Student: The target is beta-1,4-galactosyltransferase: MILLSIGNHTQQFDRLLTKMDNLVADGKIKDVIAVIGNSPYEPKNYKWYRFVDYKKYTELEKKSSVVVVHAGVGSIMSALELGKPVVVVPRQAKFNEHIDDHQVYTAKELEKQGKVIAVYDISDLADAIKMAEKFKPKGMKDKSTVLDIIKSKLDEWS

The starting nanobody is: QVQLQESGGGLVQAGGSLRLSCAASGRTFSTYTMGWFRQAPGKEREFVATVLPNVDPAVYADFVKGRFTLSRDNAKNMVYLQMNSLKPEDTAVYYCGAREGYSVSKNPKYYDYWGQGTQVTVSS

Predicted starting complex, target first:
């Protein structure tokens, strides 16, 4: 099962939701469940919720073989704590998905550390998901250290 | 800094084979995404194949259609491109590219280091 989560942002993330929908329709991927928050696009080829409580979200994460998420720190950390392979698609300002490119820098830092597989061009998403099935993320032996690295990068950008 | 050097190019008849090599030096190779690209005269640099650090299999451009195989040897800091069933359309300068980290990208702008290239010429 692939878990897709795009956060609770007011901005749309239709670039990701529609690409995932097309990949399921074309038989490139299967078994997708999504949490789509406030995004207006409603997927046609996979099950979705707008919001779920923490217990339900954790159940979905535990059942997943791959987690596809926006580059929100909380969503990434949650999946890494469960040892799940993570494909990160950062929201980008040029697509009106976020007010700035903060998520792009988060994605770049974590992919350099081998924590996630990052996707910047949506046309690469299917290959990234396929590779994620064989990806073993670098362990998170001390989550306070990972959080400190992310905080340090965020302060640098502020 | 990563330095890359391609070798193994040359002239070959259509239907023939070549094996390209890319030697990397200067930094830890095993944390880099490695790719092969090609450029024919007057054309933009075109994606051929890429491989993430420690992840199999490689990703290939659609025109490859199983004719090329990318492999990497982290112990020797080498990347190879086995090219079989070559066609005149494969004539180009072939470049090895590198970027640090785990991102599947087919766009050359995401690669930070490049070799000088090796010429492949396929005669009919």
């Amino acid at each position: 099962m692939i878990l897709l989560s795009i956060g609770n942002h007011t901005q749309q993330f239709d670039r990701l939701l529609t690409k995932m929908d097309n990949l399921v329709a074309d038989g490139k991927i299967k078994d997708v469940i999504a949490v789509i928050g406030n995004s207006p696009y409603e997927p046609k080829n996979y099950k979705w919720y707008r919001f779920v409580d923490y217990k339900k979200y954790t159940e979905l994460e535990k059942k997943s073989s791959v987690v596809v998420v926006h580059a929100g720190v909380g969503s990434i950390m949650s999946a890494l704590e469960l040892g799940k392979p993570v494909v990160v698609v950062p929201r980008q300002a040029k697509f009106n998905e976020h007010i700035d490119d903060h998520q792009v820098y988060t994605a770049k830092e974590l992919e350099k550390q081998g924590k996630v597989i990052a996707v910047y061009d949506i046309s690469d998403l299917a290959d990234a998901i396929k590779m994620a099935e064989k990806f073993k993320p670098k362990g998170m032996k001390d989550k306070s250290t990972v959080l400190d690295i992310i905080k340090s990068k965020l302060d640098e950008w502020s | 800094q990563v330095q890359l050097q391609e070798s193994g190019g040359g002239l070959v008849q259509a239907g023939g084979s070549l094996r390209l090599s890319c030697a990397a030096s200067g930094r830890t190779f095993s944390t880099y995404t490695m790719g092969w690209f090609r450029q024919a005269p007057g054309k933009e640099r075109e994606f051929v194949a890429t491989v993430l650090p420690n992840v199999d299999p490689a990703v290939y451009a659609d025109f490859v259609k199983g004719r090329f195989t990318l492999s990497r040897d982290n112990a020797k800091n080498m990347v190879y491109l086995q090219m079989n069933s070559l066609k005149p359309e494969d004539t180009a300068v072939y470049y090895c590219g590198a970027r640090e980290g785990y991102s599947v990208s087919k766009n050359p702008k995401y690669y930070d280091y490049w070799g000088q290239g090796t010429q492949v010429t396929v005669s009919s």

How does it sit?

Tutor: All structures and binding outcomes here are computed, not measured. Numbering is sequential along each chain. In CDR3, Tyr102 forms backbone hydrogen bonds with target Glu111 and Ala118 and rests against target Gly114, Ile117 and Phe135. Binder Arg99 and Lys106 form salt bridges with target Glu111 and Asp127, respectively. CDR2's Leu52, Val55 and Val59 gather around Met131 on a target helix.

Student: What do Val55→Ile and Pro57→Asp in CDR2 do?

Tutor: Predicted binding is improved, making this the running best. The longer Ile55 shifts from target Met131 to Phe135. Where proline only grazed target Met131, Asp57 lies against it and forms a salt bridge with target Lys134. Either substitution could be responsible.

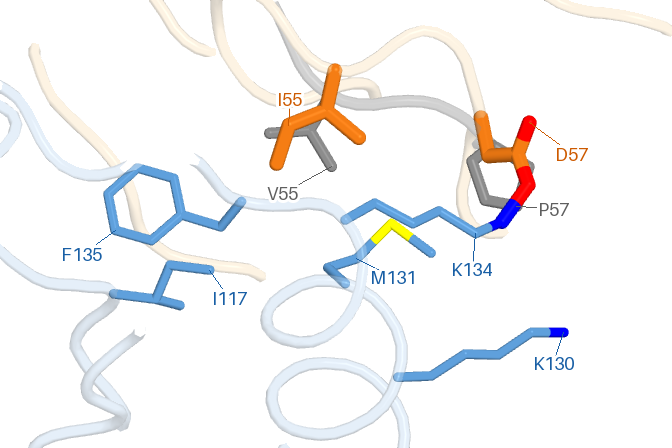
Val55→Ile and Pro57→Asp near target Met131, Lys134 and Phe135, with old side chains gray, new ones orange and target residues blue. The close-ups each come from a single predicted structure, whose polar contacts are dashed; the text counts only contacts that most of the models share.

Student: And Leu52→Ile in CDR2 with Gly101→Ser in CDR3?

Tutor: That design ranks far lower, with no reliable placement. Branching nearer the backbone may spoil Leu52's fit against target Ile117 and Met131. Gly101 only brushes target Glu111 and Lys112, but the loop may need its flexibility.

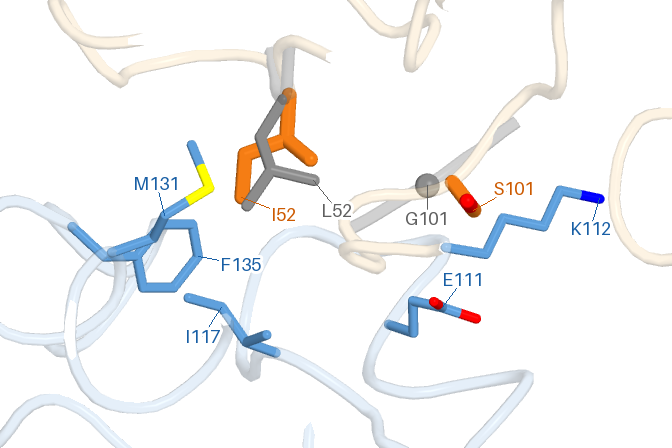
Leu52→Ile and Gly101→Ser near target Glu111, Lys112, Ile117 and Met131.

Student: What about Glu100→Leu and Gly101→Asp in CDR3?

Tutor: They are expected to reduce affinity greatly. Both original residues hardly reach target Glu111 and Lys112, and the new pose is uncertain, so contacts don't explain the loss.

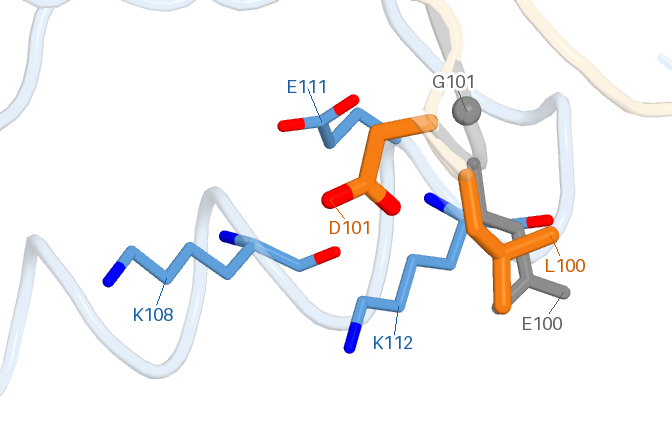
Glu100→Leu and Gly101→Asp, overlaid on the earlier pose, near target Lys108, Glu111 and Lys112.

Student: Gly101→Glu with Val104→Arg, in the same loop?

Tutor: Predicted binding is sharply reduced, and no dependable pose emerges. Val104 nestles against target Asp127, Ala128 and Met131, where arginine may be too bulky. Losing the glycine is again a possible cause.

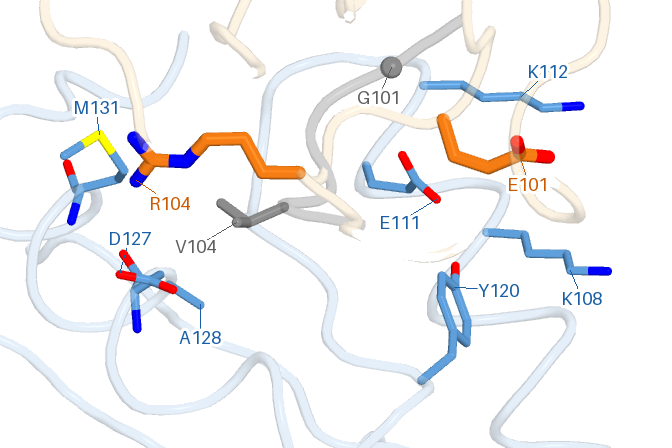
Gly101→Glu and Val104→Arg, overlaid on the earlier pose, near target Glu111, Asp127, Ala128 and Met131.

Student: How do CDR3's Ser103→Asp and Tyr110→Trp fare?

Tutor: The design ranks much lower. Ser103's hydrogen bond to the backbone of target Ala118 disappears, and aspartate puts negative charge near target Glu111, probably repelling it. Trp110 still meets target Tyr120 but loses tyrosine's hydrogen bond to target Asp121.

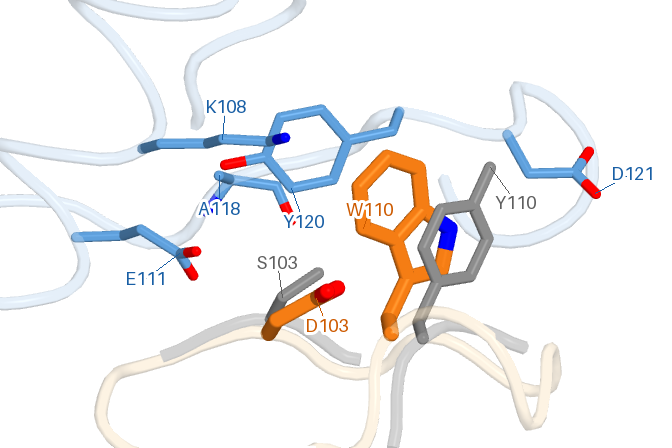
Ser103→Asp and Tyr110→Trp near target Glu111, Ala118, Tyr120 and Asp121.

Student: And Asp57→Glu in CDR2 with Ser105→Tyr in CDR3?

Tutor: The pair is predicted to weaken binding greatly. Glu57 keeps the salt bridge to target Lys134 and adds one to Lys130. Ser105 only skimmed target Asp124, whereas tyrosine hydrogen-bonds to target Glu111 and leans on Tyr120. These apparent gains leave the result unexplained.

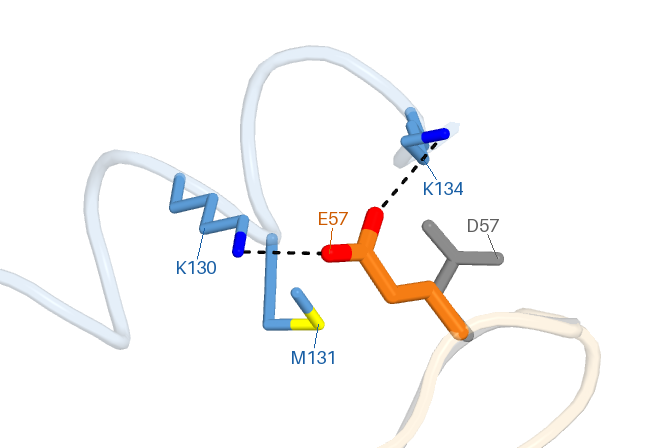
Asp57→Glu near target Lys130, Met131 and Lys134.

Student: What if Leu52→Ile accompanies CDR3's Arg99→Leu?

Tutor: This ranks far below the running best and cannot be placed with confidence. Uncharged leucine cannot replace Arg99's salt bridge to target Glu111, and Ile52 may fit target Ile117 and Met131 less well.

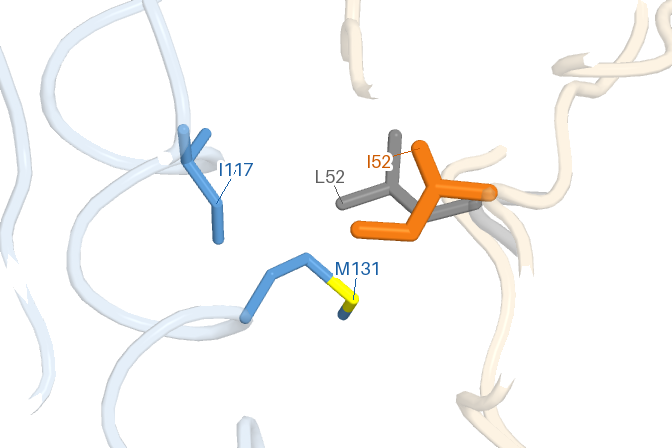
Leu52→Ile near target Ile117 and Met131.

Student: Arg99→Lys and Tyr102→Phe in CDR3?

Tutor: Predicted binding is reduced. Lysine retains the salt bridge to target Glu111, and phenylalanine keeps tyrosine's contacts. Binder Ser103, however, switches its hydrogen bond from target Ala118 to Glu111. That shift or the missing hydroxyl might matter, but the contacts give no clear cause.

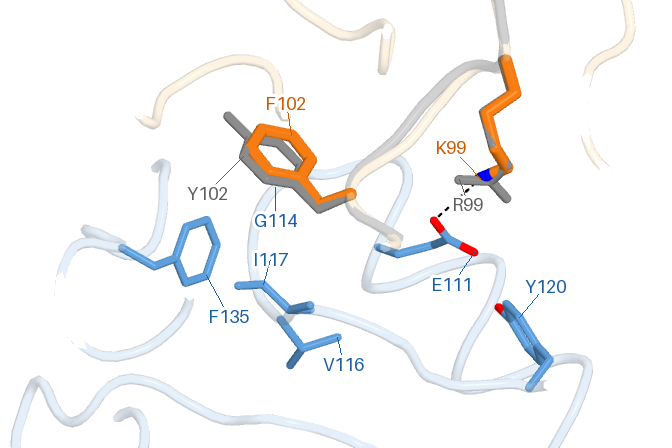
Arg99→Lys and Tyr102→Phe near target Glu111, Ile117 and Phe135.

Student: What about Ile55→Ala with Tyr102→Trp?

Tutor: They are expected to reduce affinity. Small Ala55 gives up target Phe135 and scarcely reaches Met131. Trp102 preserves the backbone hydrogen bonds but loses target Ile117. Both suggest poorer hydrophobic packing.

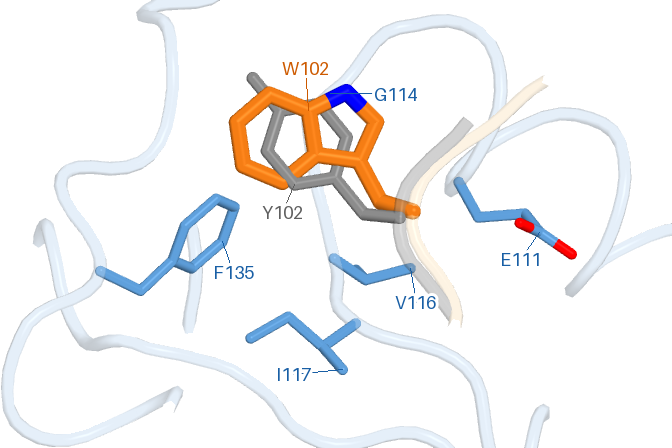
Tyr102→Trp near target Glu111, Gly114, Ile117 and Phe135.

Student: And Ile55→Met with Asp56→Glu in CDR2?

Tutor: This design ranks higher, and both substitutions carry forward. Isoleucine touched target Phe135, while the longer, flexible methionine spans target Met131, Lys134 and Phe135. Binder position 56 has no lasting contact before or after, so broader packing is a plausible explanation, though the effects aren't separated.

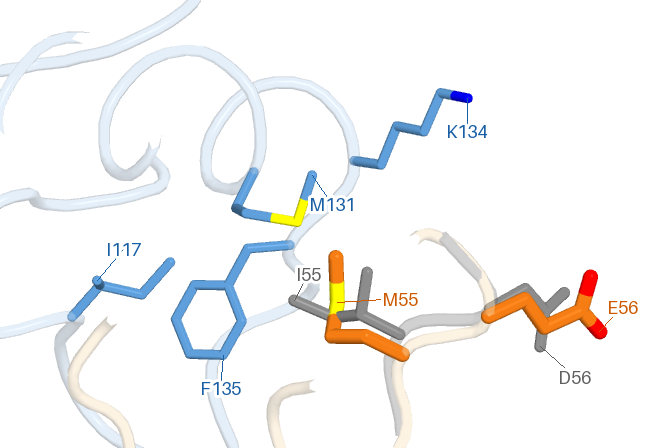
Ile55→Met and Asp56→Glu near target Met131, Lys134 and Phe135.

Student: How about Arg99→Pro and Tyr102→Arg?

Tutor: Predicted binding falls steeply, leaving no trustworthy pose. Proline cannot form the salt bridge with target Glu111 and constrains the backbone. Arg102 would bring charge to where the ring met the target's nonpolar Ile117 and Phe135, probably a poor match.

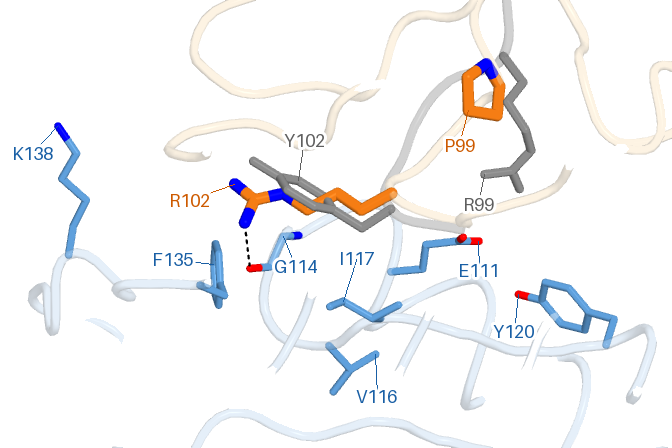
Arg99→Pro and Tyr102→Arg near target Glu111, Ile117 and Phe135.

Student: Asn54→Thr in CDR2 with Lys106→Arg in CDR3?

Tutor: Together they are expected to enhance affinity, giving a new running best. Arg106 keeps lysine's salt bridge with target Asp127 and adds a backbone hydrogen bond to Asp124. Binder Ser105 now also bonds to target Asp124, and binder Tyr110 touches target Asp121, although binder Asp57 leaves target Met131. The richer polar network may help. Position 54 makes no stable contact either way, but an indirect contribution is possible.

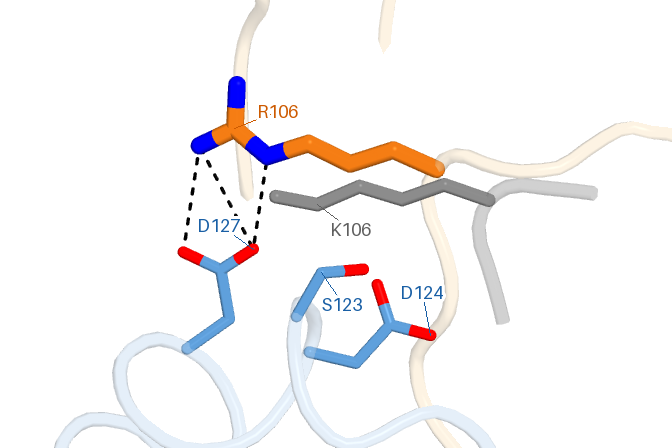
Lys106→Arg near target Ser123, Asp124 and Asp127.

Student: What do Glu100→Lys and Tyr102→Lys do?

Tutor: They are predicted to weaken binding severely, and the pose is unresolved. Lys102 removes the ring lying against target Ile117 and Phe135. Lys100 reverses a charge near target Glu111 and Lys112, with unclear effect given how little glutamate touched them.

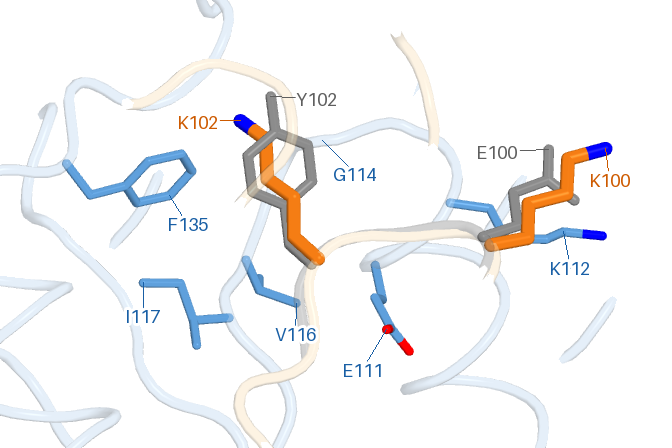
Glu100→Lys and Tyr102→Lys near target Glu111, Lys112, Ile117 and Phe135.

Student: And CDR2's Val59→Asn with Tyr102→Asn?

Tutor: The design ranks lower. Asn59 keeps valine's contacts with target Asp127 and Met131 and adds a hydrogen bond to Asp127. Asn102 retains the backbone bonds and gains one to the backbone of target Val116, but loses target Gly114, Ile117 and Phe135. The new hydrogen bonds apparently cannot make up for the ring's packing.

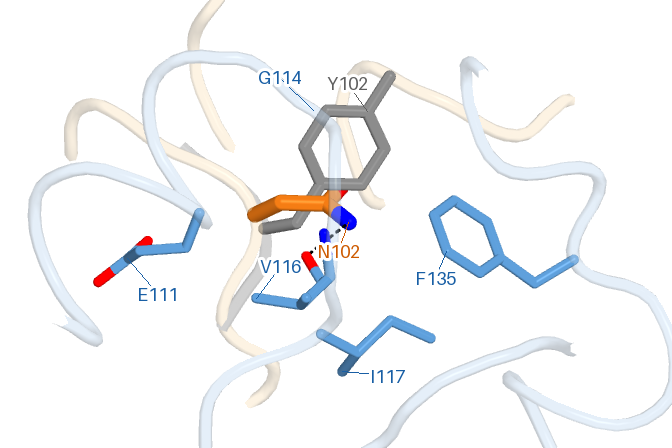
Tyr102→Asn near target Gly114, Val116, Ile117 and Phe135.

Student: What about Leu52→Gly with Asp57→Glu?

Tutor: Predicted binding is greatly reduced. Glycine loses leucine's hold on target Ile117 and Met131, while Glu57 still pairs with target Lys134. Binder Met55 also loses target Lys134, and binder Tyr102 loses its backbone pairing and packing with target Glu111. A gap at position 52 may unsettle both loops, but Glu57 has now appeared in two much poorer designs and could share the blame.

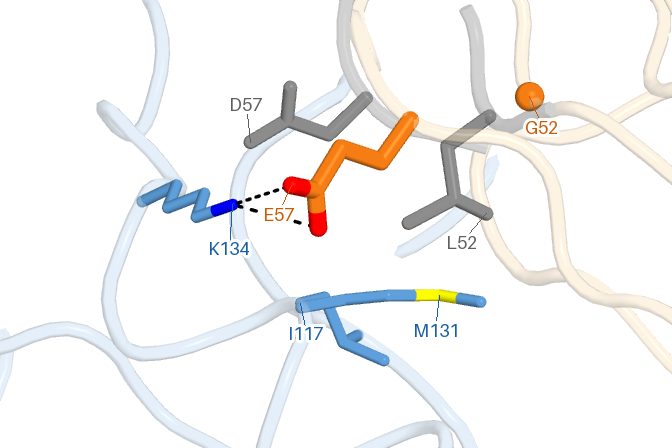
Leu52→Gly and Asp57→Glu near target Ile117, Met131 and Lys134.

Student: Which design is best overall?

Tutor: The one carrying Asn54→Thr, Val55→Met, Asp56→Glu, Pro57→Asp and Lys106→Arg. It ranks far higher than the start, with a confidently predicted interface. Its sequence is: QVQLQESGGGLVQAGGSLRLSCAASGRTFSTYTMGWFRQAPGKEREFVATVLPTMEDAVYADFVKGRFTLSRDNAKNMVYLQMNSLKPEDTAVYYCGAREGYSVSRNPKYYDYWGQGTQVTVSS

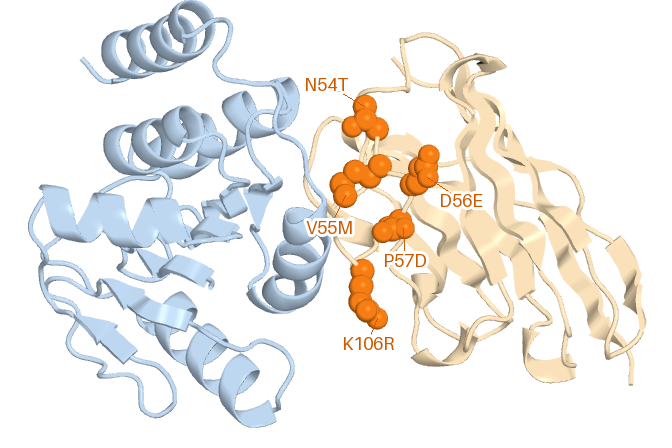
The whole final complex, with the target pale blue, the binder pale orange and side chains that differ from the start as orange spheres.

Student: So what does this target want from a binder?

Tutor: The predictions favor hydrophobic cover over target Ile117, Met131 and Phe135, supplied by binder Leu52, Met55, Val59 and Tyr102, whose backbone also bonds to target Glu111 and Ala118. Around that patch they favor complementary charges: binder Asp57, Arg99 and Arg106 facing target Lys134, Glu111 and Asp127, respectively. Small serines at binder positions 103 and 105 add hydrogen bonds, while binder Val104 and Tyr110 add packing.

They disfavor replacing binder Leu52, Arg99, Gly101 or Tyr102, shrinking position 55, lengthening Asp57, or putting an acid near target Glu111. Because the substitutions came in pairs, each of these individual preferences remains an inference.